# An antibody Fv against a bacterial cell division protein

The surface this antibody covers on its target, a bacterial cell division protein, has three parts: a loop and helix near the N terminus, a loop from the middle of the chain, and a highly charged helix near the C terminus.

Target sequence: MTTITIETVIDAPPELCFELALDVDAHAESAAFSGERVVEPGRLSGVLQLGDLLTFEGRHFGFRQRFTTRIIEVDRPRRFVDAMVRGTFKRLRHVHEFHPADTGTLMRDILELDGLLGFLLKRHMQWFIQTKQQHLKDIIERRAVRSG

Starting Fv: VH: QVQLTESGPGLVAPSQSLSITCTVSGFSLTDSTMHWVRQPPGKGLEWLVVIFKDGDAFYNSALKSRLSISKDNSKSQVFLKMNSLQTDDTAMYYCARRLTMEYWGQGTTLTVSS VL: DIELTQSPATLSVTPGDSVSLSCRASQSVRILFHWYQQKSHESPRLLIKYANRLQSGIPSRFSGSGSGTDFTLSINSVETEDFGMYFCQQSHFVPLTFGGGTKLEIK

The two are predicted to dock like this:
Amino acid sequence: MTTITIETVIDAPPELCFELALDVDAHAESAAFSGERVVEPGRLSGVLQLGDLLTFEGRHFGFRQRFTTRIIEVDRPRRFVDAMVRGTFKRLRHVHEFHPADTGTLMRDILELDGLLGFLLKRHMQWFIQTKQQHLKDIIERRAVRSG
Amino acid sequence: QVQLTESGPGLVAPSQSLSITCTVSGFSLTDSTMHWVRQPPGKGLEWLVVIFKDGDAFYNSALKSRLSISKDNSKSQVFLKMNSLQTDDTAMYYCARRLTMEYWGQGTTLTVSS
Amino acid sequence: DIELTQSPATLSVTPGDSVSLSCRASQSVRILFHWYQQKSHESPRLLIKYANRLQSGIPSRFSGSGSGTDFTLSINSVETEDFGMYFCQQSHFVPLTFGGGTKLEIK
Repeated sequence: MTTITIETVIDAPPELCFELALDVDAHAESAAFSGERVVEPGRLSGVLQLGDLLTFEGRHFGFRQRFTTRIIEVDRPRRFVDAMVRGTFKRLRHVHEFHPADTGTLMRDILELDGLLGFLLKRHMQWFIQTKQQHLKDIIERRAVRSG
Repeated sequence: QVQLTESGPGLVAPSQSLSITCTVSGFSLTDSTMHWVRQPPGKGLEWLVVIFKDGDAFYNSALKSRLSISKDNSKSQVFLKMNSLQTDDTAMYYCARRLTMEYWGQGTTLTVSS
Repeated sequence: DIELTQSPATLSVTPGDSVSLSCRASQSVRILFHWYQQKSHESPRLLIKYANRLQSGIPSRFSGSGSGTDFTLSINSVETEDFGMYFCQQSHFVPLTFGGGTKLEIK
């Protein structure tokens, strides 16, 4: 079992952070730096609900790869979980937590993977998730001023 | 310790342009959102503009044609430029930090008078 | 633009009284709504953020409630330092807007 944990402080209330973390368009924008895009199967737009699929296609280590996840738990606005149903890893479980904090929200992302990752792959995944969540933070903080 | 200090020319004539400066300490402008808010004498608060950590900005549409905001991260300064000043621009001008405006400067008075 | 209507405009009370200040938004601002205090010759001071979250350093006699369009700031047992102006503010829509204020004054 390999675990990767990323924490992000966001200047917005947990309810907004939670909503946008499930928004397909916000996901697509947060991952645009890597060339990743949302494709079939699953939702192409809107807000993910329990049981929904989301598929990303992107380039990792020079190869195009496709990952499909399913929302398997939702506890609004504190927590949701998605799990890989098709992709490179046998099991990947991603826990999204939203804790009230002095400035707004502490968003915690916990990735749990089967087996041991090689050092380079683990480092790449940590960088990718950290970068994506920094972009999502920027999206959320702008939306806290301009939603409507 | 977070501090914000506004400075400006104080008195200007109508139709002139000016720049008001907010100098900050205790945090980095690369990590924080900043606002400008004004208060005419004896009146309420009017939001002017927000600048995000990446330099993008949203303006009060009523004033957008006359306002611009910029910042110098290395000098820890935020600048508000106002054009085509009128006497009803007379107010106390504040800068404030974060989306919820939890830190405010002491303000600087701008008087527009001939 | 979102109008915030504060009532009453002035509230005269004796120290020790408990009071409620009202703010109504012209359309829903969800919980992206904040309360500020401004004493004479001072800058505004954030009291409550996101409708009901007490800002660090603010006395617990202050509390906020509401969501959508109707919001209330409550002060239990007003103290002499509480007299001054109170402003509500929404951050859901650009432009950000403030209410016209409620003056809390000694009776």

HC and LC mark the antibody's heavy and light chains, and numbering is sequential along each chain. All structures and binding outcomes here are computed, not measured.

At the start, HC CDR-H2 meets target Asp138, Arg142 and Val145 on the charged helix, while CDR-H3 reaches target Asp11 and Thr103. The LC covers target Pro13 and hydrogen-bonds to the middle loop. Each step modifies the best design so far.

## The heavy-chain loops

Q: I'm tempted to drop HC R98N from the panel. Would that mean missing a better binder?

A: No, drop it; predicted binding declines sharply. HC Arg98 in CDR-H3 rests against target Thr103. With asparagine, the model cannot place the complex reliably, so there are no new contacts to read. The small amide may be unable to replace arginine's packing.

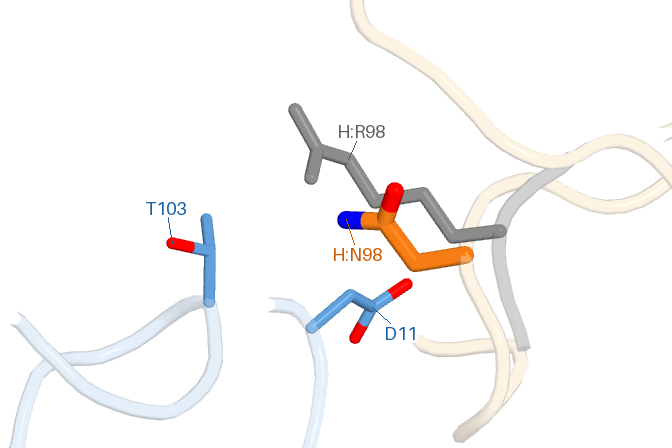
HC R98N near target Asp11 and Thr103, with the old side chain gray, the new one orange and target residues blue. Each close-up shows one of several predicted models, with close polar atoms joined by dashes; the discussion ignores those that don't recur across predictions.

Q: What's the likely effect of HC T33I?

A: A predicted gain in binding, and the substitution is carried forward. HC Thr33 in CDR-H1 has no lasting contact with the target, whereas isoleucine grazes target Glu141. A larger nonpolar side chain may fill this spot better, though so light a contact explains little. The gain comes despite HC Glu102 now lying near the similarly charged target Asp11.

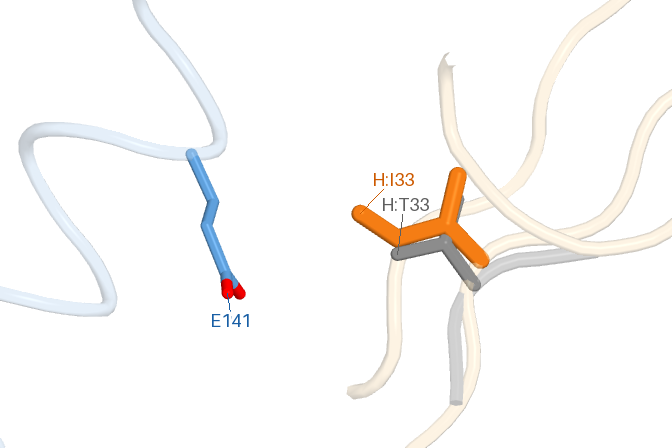
HC T33I with target Glu141.

Q: Does binding get worse or better with HC K53R and HC T100S together?

A: Better, the model predicts, and both join the best design so far. In CDR-H2, HC Arg53 keeps lysine's salt bridge to target Asp138, adds hydrogen bonds to target Gln134, and lies against target Lys137 despite their shared charge. HC position 100 in CDR-H3 makes no steady contact before or after.

Elsewhere, HC Ile33 and Arg98 settle against target Asp11, HC Glu102 is no longer close to it, and HC Leu99 leaves target Glu141. Arginine's broader hydrogen bonding is a plausible contributor, but this step cannot separate the two substitutions.

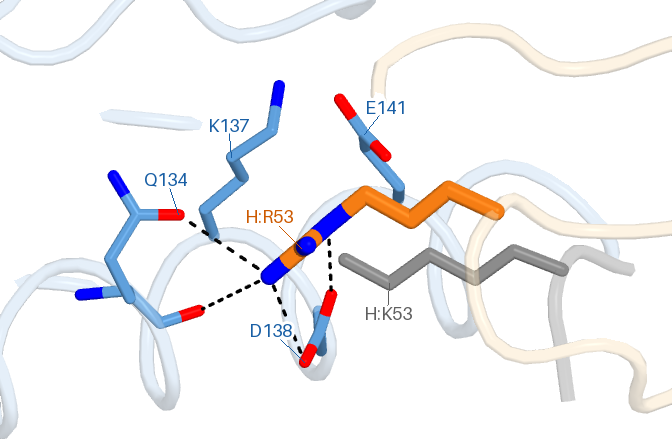
HC K53R with target Gln134, Lys137, Asp138 and Glu141.

## CDR-L2 and the middle loop

Q: How does binding shift, if at all, with LC R53L?

A: It shifts far downward in the prediction, so arginine stays. LC Arg53 hydrogen-bonds to the backbone of target Ala101 and Gly104. Leucine's side chain cannot donate such bonds and finds no replacement contact, which probably accounts for much of the loss. HC Ile33 also loses target Asp11, and HC Arg53 loses a hydrogen bond to target Gln134.

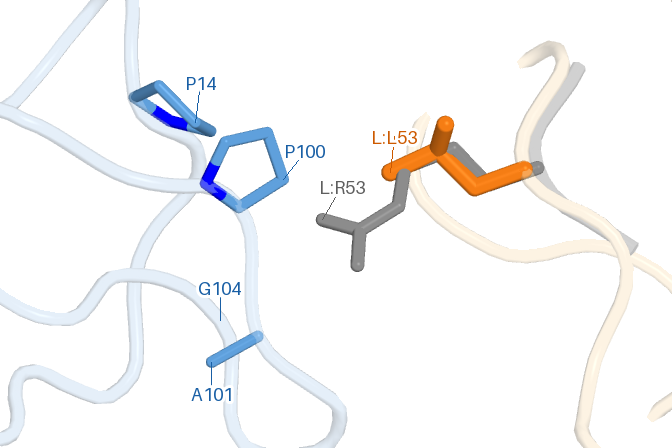
LC R53L with target Pro14, Pro100, Ala101 and Gly104.

## CDR-H3 and the target's aspartates

Q: What's your verdict on HC L99F: a help, a hindrance, or neither?

A: A predicted hindrance, so leucine stays. The backbone hydrogen bond to target Asp11 survives, and the ring adds packing against target Ala144 and Val145. However, HC Phe52 loses target Val145 and HC Ile33 loses target Asp11. The ring seems to win its contacts at its neighbours' expense.

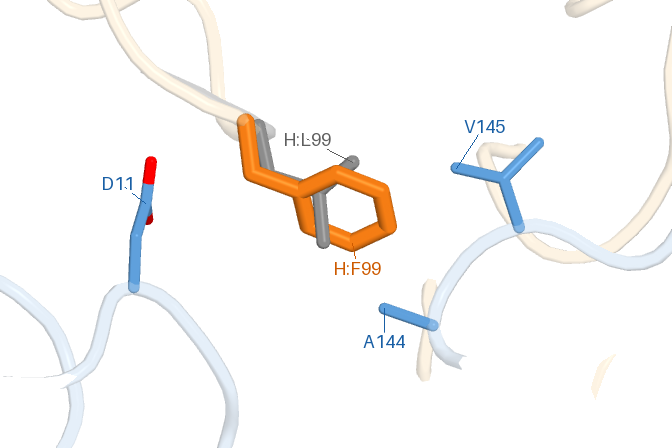
HC L99F with target Asp11, Ala144 and Val145.

Q: Does HC R98E leave binding unchanged?

A: No, computed binding goes down, and the substitution is set aside. By now HC Arg98 lies against target Asp11 and Thr103 and forms a salt bridge with target Asp102. Glutamate gives these up and puts a negative charge near target Asp11. Lost packing and repulsion probably outweigh gains elsewhere, including a salt bridge from HC Arg53 to target Glu141.

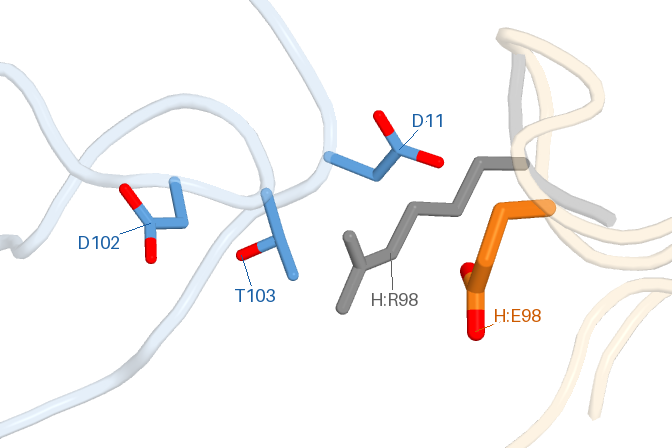
HC R98E with target Asp11, Asp102 and Thr103.

Q: If we drop HC E102A from the panel, do we miss a better binder?

A: Yes, keep it; it is predicted to bind better and becomes the best design so far. HC Glu102 sits near target Asp102, acid beside acid. Alanine makes no steady contact, but it removes that charge, and HC Arg98 gains a hydrogen bond to the backbone of target Asp102. Relief of repulsion is the likely benefit.

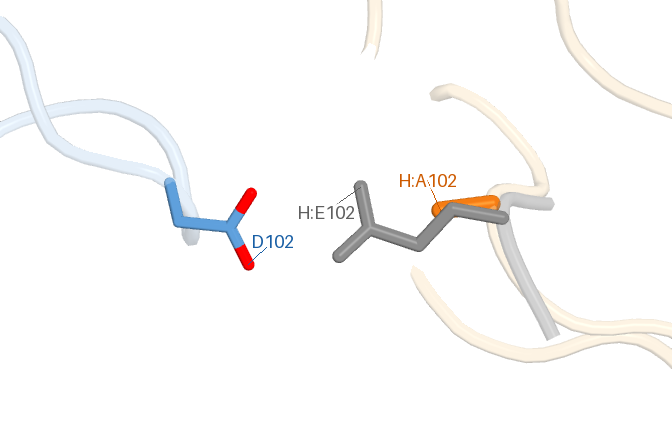
HC E102A with target Asp102.

## Around the C-terminal helix

Q: What should we expect from HC F58L?

A: No real change in predicted binding, so phenylalanine stays. HC Phe58 in CDR-H2 leans on target Arg142 and Val145, while leucine reaches only the valine. The ring's contact with target Arg142 appears dispensable.

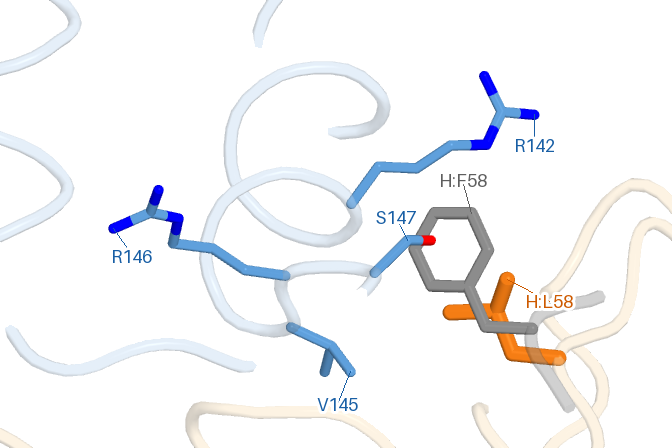
HC F58L with target Arg142, Val145, Arg146 and Ser147.

Q: Can you tell me whether binding gets worse or better with HC F52W?

A: Neither, by the prediction, and it is not adopted. Both rings cover target Glu141, Arg142 and Val145 from CDR-H2. Hydrogen bonds appear from the LC to target Asp11 and Ala144, while others from the HC to target Gln134 and Thr103 disappear. These changes may roughly cancel.

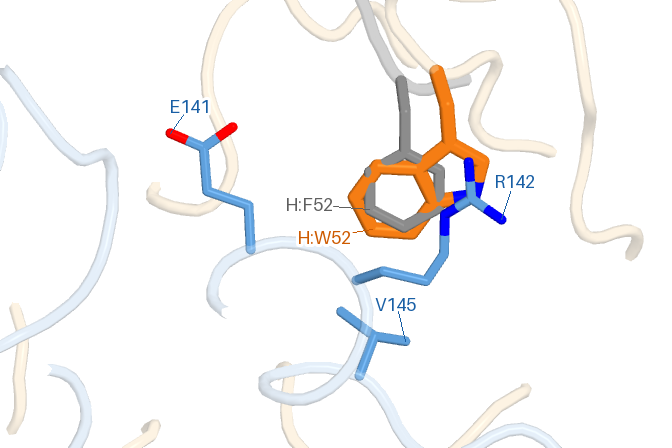
HC F52W with target Glu141, Arg142 and Val145.

Q: Which way, if any, does LC S91W shift binding?

A: Downward in the model, so serine stays. LC Ser91 in CDR-L3 just brushes target Ala144 and Val145. Tryptophan presses on the alanine, and HC Leu99 gains packing too, but HC Ile33 loses target Asp11 and HC Phe52 loses target Val145. The same losses accompany HC L99F, suggesting that bulk near target Ala144 unsettles the surrounding fit.

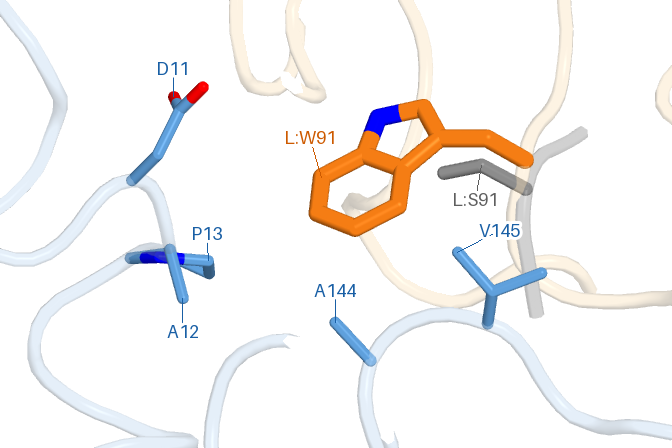
LC S91W with target Asp11, Ala12, Pro13, Ala144 and Val145.

Q: Is HC F52L a help, a hindrance, or neither?

A: A hindrance to predicted binding, and it is left behind. HC Phe52 spans target Glu141, Arg142 and Val145, but leucine retains only the arginine. HC Ile33 and Phe58 also lose packing on this helix. Since tryptophan is tolerated, a broad aromatic face seems to be what matters.

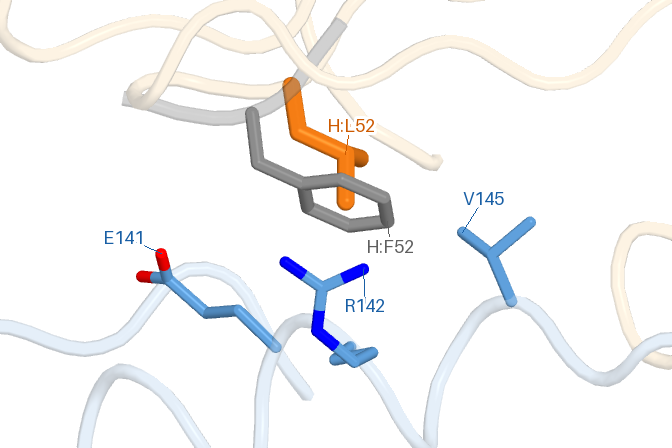
HC F52L with target Glu141, Arg142 and Val145.

Q: Does binding stay the same with HC F58Q?

A: Yes, computed binding is essentially unchanged, and the best design so far stands. Glutamine gives up the ring's contacts with target Arg142 and Val145 and merely skims target Arg146. Together with the leucine result, this suggests that HC position 58 contributes little.

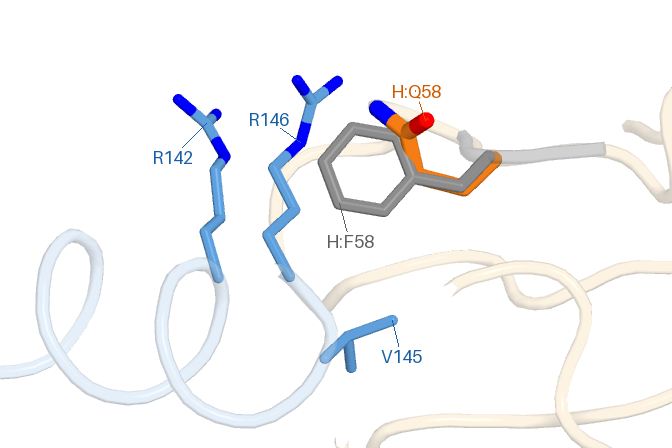
HC F58Q with target Arg142, Val145 and Arg146.

## The second CDR of each chain

Q: I'm tempted to leave out LC Y50W. Would a better binder go with it?

A: No, it is predicted to bind about the same, so tyrosine stays. Either ring lies against target Ala12 and Pro13, although HC Arg98 loses its hydrogen bond to target Thr103 in the variant. Aromatic faces suit proline, and tyrosine apparently supplies enough surface.

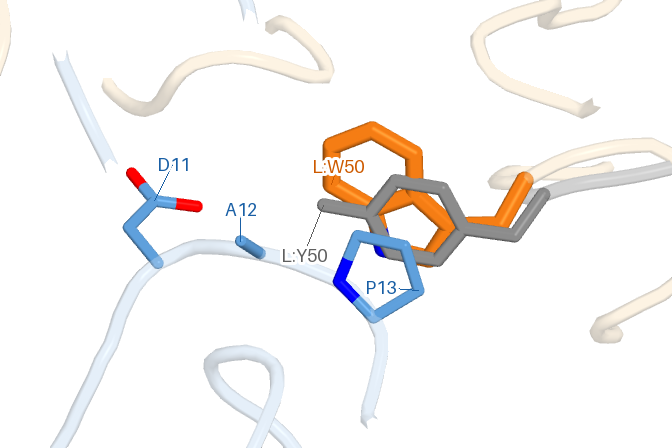
LC Y50W with target Asp11, Ala12 and Pro13.

Q: What's the likely effect of HC V50W?

A: A large predicted loss, so valine stays. HC Val50 has no persistent target contact, and tryptophan only grazes target Val145. Meanwhile HC Ile33 loses target Asp11 and Glu141, and HC Phe52 loses target Val145. The large ring probably displaces these neighbours, and new contacts from LC Arg53 to target Pro14 and Glu15 do not compensate.

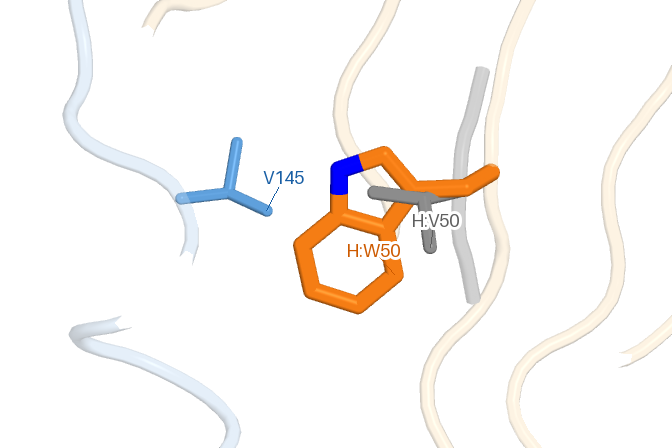
HC V50W with target Val145.

Q: Is binding worse or better with LC Q55R?

A: Worse, the model predicts, so glutamine stays. Both side chains make only glancing contact with target Asp102. In the variant, HC Arg98 loses its salt bridge and hydrogen bonds to the middle loop, while LC Arg53 gains target Pro14 and Glu15. The added arginine may disturb the fit around that loop without forming a salt bridge of its own.

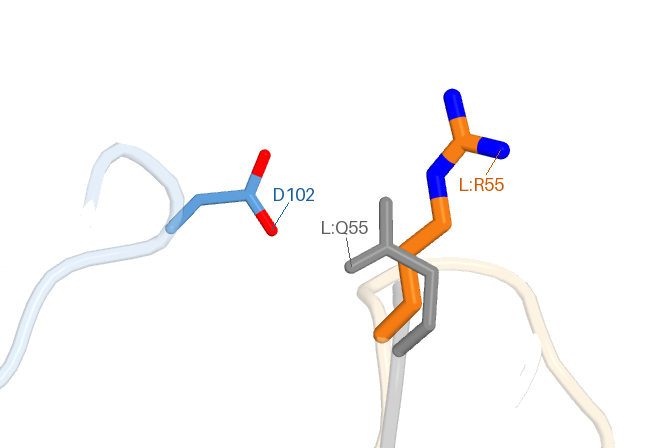
LC Q55R with target Asp102.

## Back at the middle loop

Q: How does binding shift, if at all, with LC R53Q?

A: Predicted binding shifts downward, and arginine is retained. The hydrogen bonds to the backbone of target Ala101 and Gly104 vanish, as does the one from HC Arg98 to target Thr103. Glutamine can donate hydrogen bonds yet makes no steady contact here, so arginine's reach or charge probably matters.

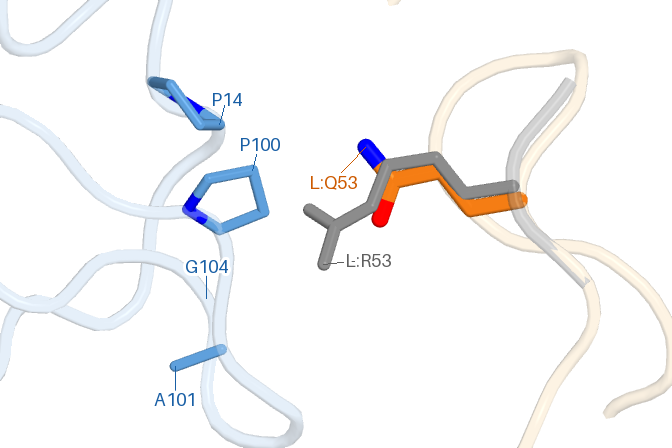
LC R53Q with target Pro14, Pro100, Ala101 and Gly104.

Q: Your verdict on HC R98F: a help, a hindrance, or neither?

A: Neither, really, in the prediction, so arginine stays. Phenylalanine preserves the packing against target Asp11 and Thr103 but forfeits the polar bonds to target Asp102 and Thr103. LC Lys49 also loses its salt bridge to target Asp102. Set beside asparagine and glutamate, though those are tried on earlier designs, this suggests that packing matters more here than positive charge.

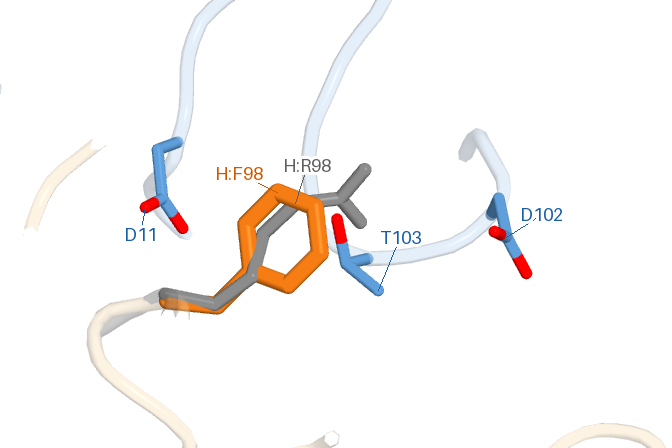
HC R98F with target Asp11, Asp102 and Thr103.

## The whole interface

The best design overall carries HC T33I, K53R, T100S and E102A. It is predicted to bind far better than the start, and its interface is modelled with confidence.

Final Fv: VH: QVQLTESGPGLVAPSQSLSITCTVSGFSLTDSIMHWVRQPPGKGLEWLVVIFRDGDAFYNSALKSRLSISKDNSKSQVFLKMNSLQTDDTAMYYCARRLSMAYWGQGTTLTVSS VL: DIELTQSPATLSVTPGDSVSLSCRASQSVRILFHWYQQKSHESPRLLIKYANRLQSGIPSRFSGSGSGTDFTLSINSVETEDFGMYFCQQSHFVPLTFGGGTKLEIK

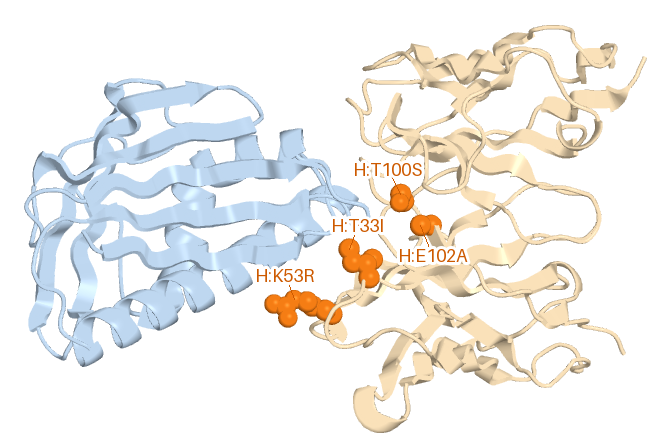
The final complex, with the target pale blue, the binder pale orange and side chains that differ from the start as orange spheres.

Along the target's charged helix, the predictions favor an aromatic ring at HC 52 and isoleucine over threonine at HC 33. They also favor HC Arg53, tested only together with HC Ser100. HC Asp31, Asp54 and Asp56 pair with target Lys137 or Arg142, but their importance is untested.

At the target's loops, they favor arginine at LC 53 to reach the backbone, and a large side chain, arginine or phenylalanine, at HC 98 against target Asp11 and Thr103. Tyrosine or tryptophan serves at LC 50 over target Pro13.

They disfavor acids at HC 98 and 102, near target Asp11 and Asp102, and an added arginine at LC 55. They also disfavor large rings at HC 50, HC 99 and LC 91, each of which costs HC Ile33 and Phe52 part of their packing on the target.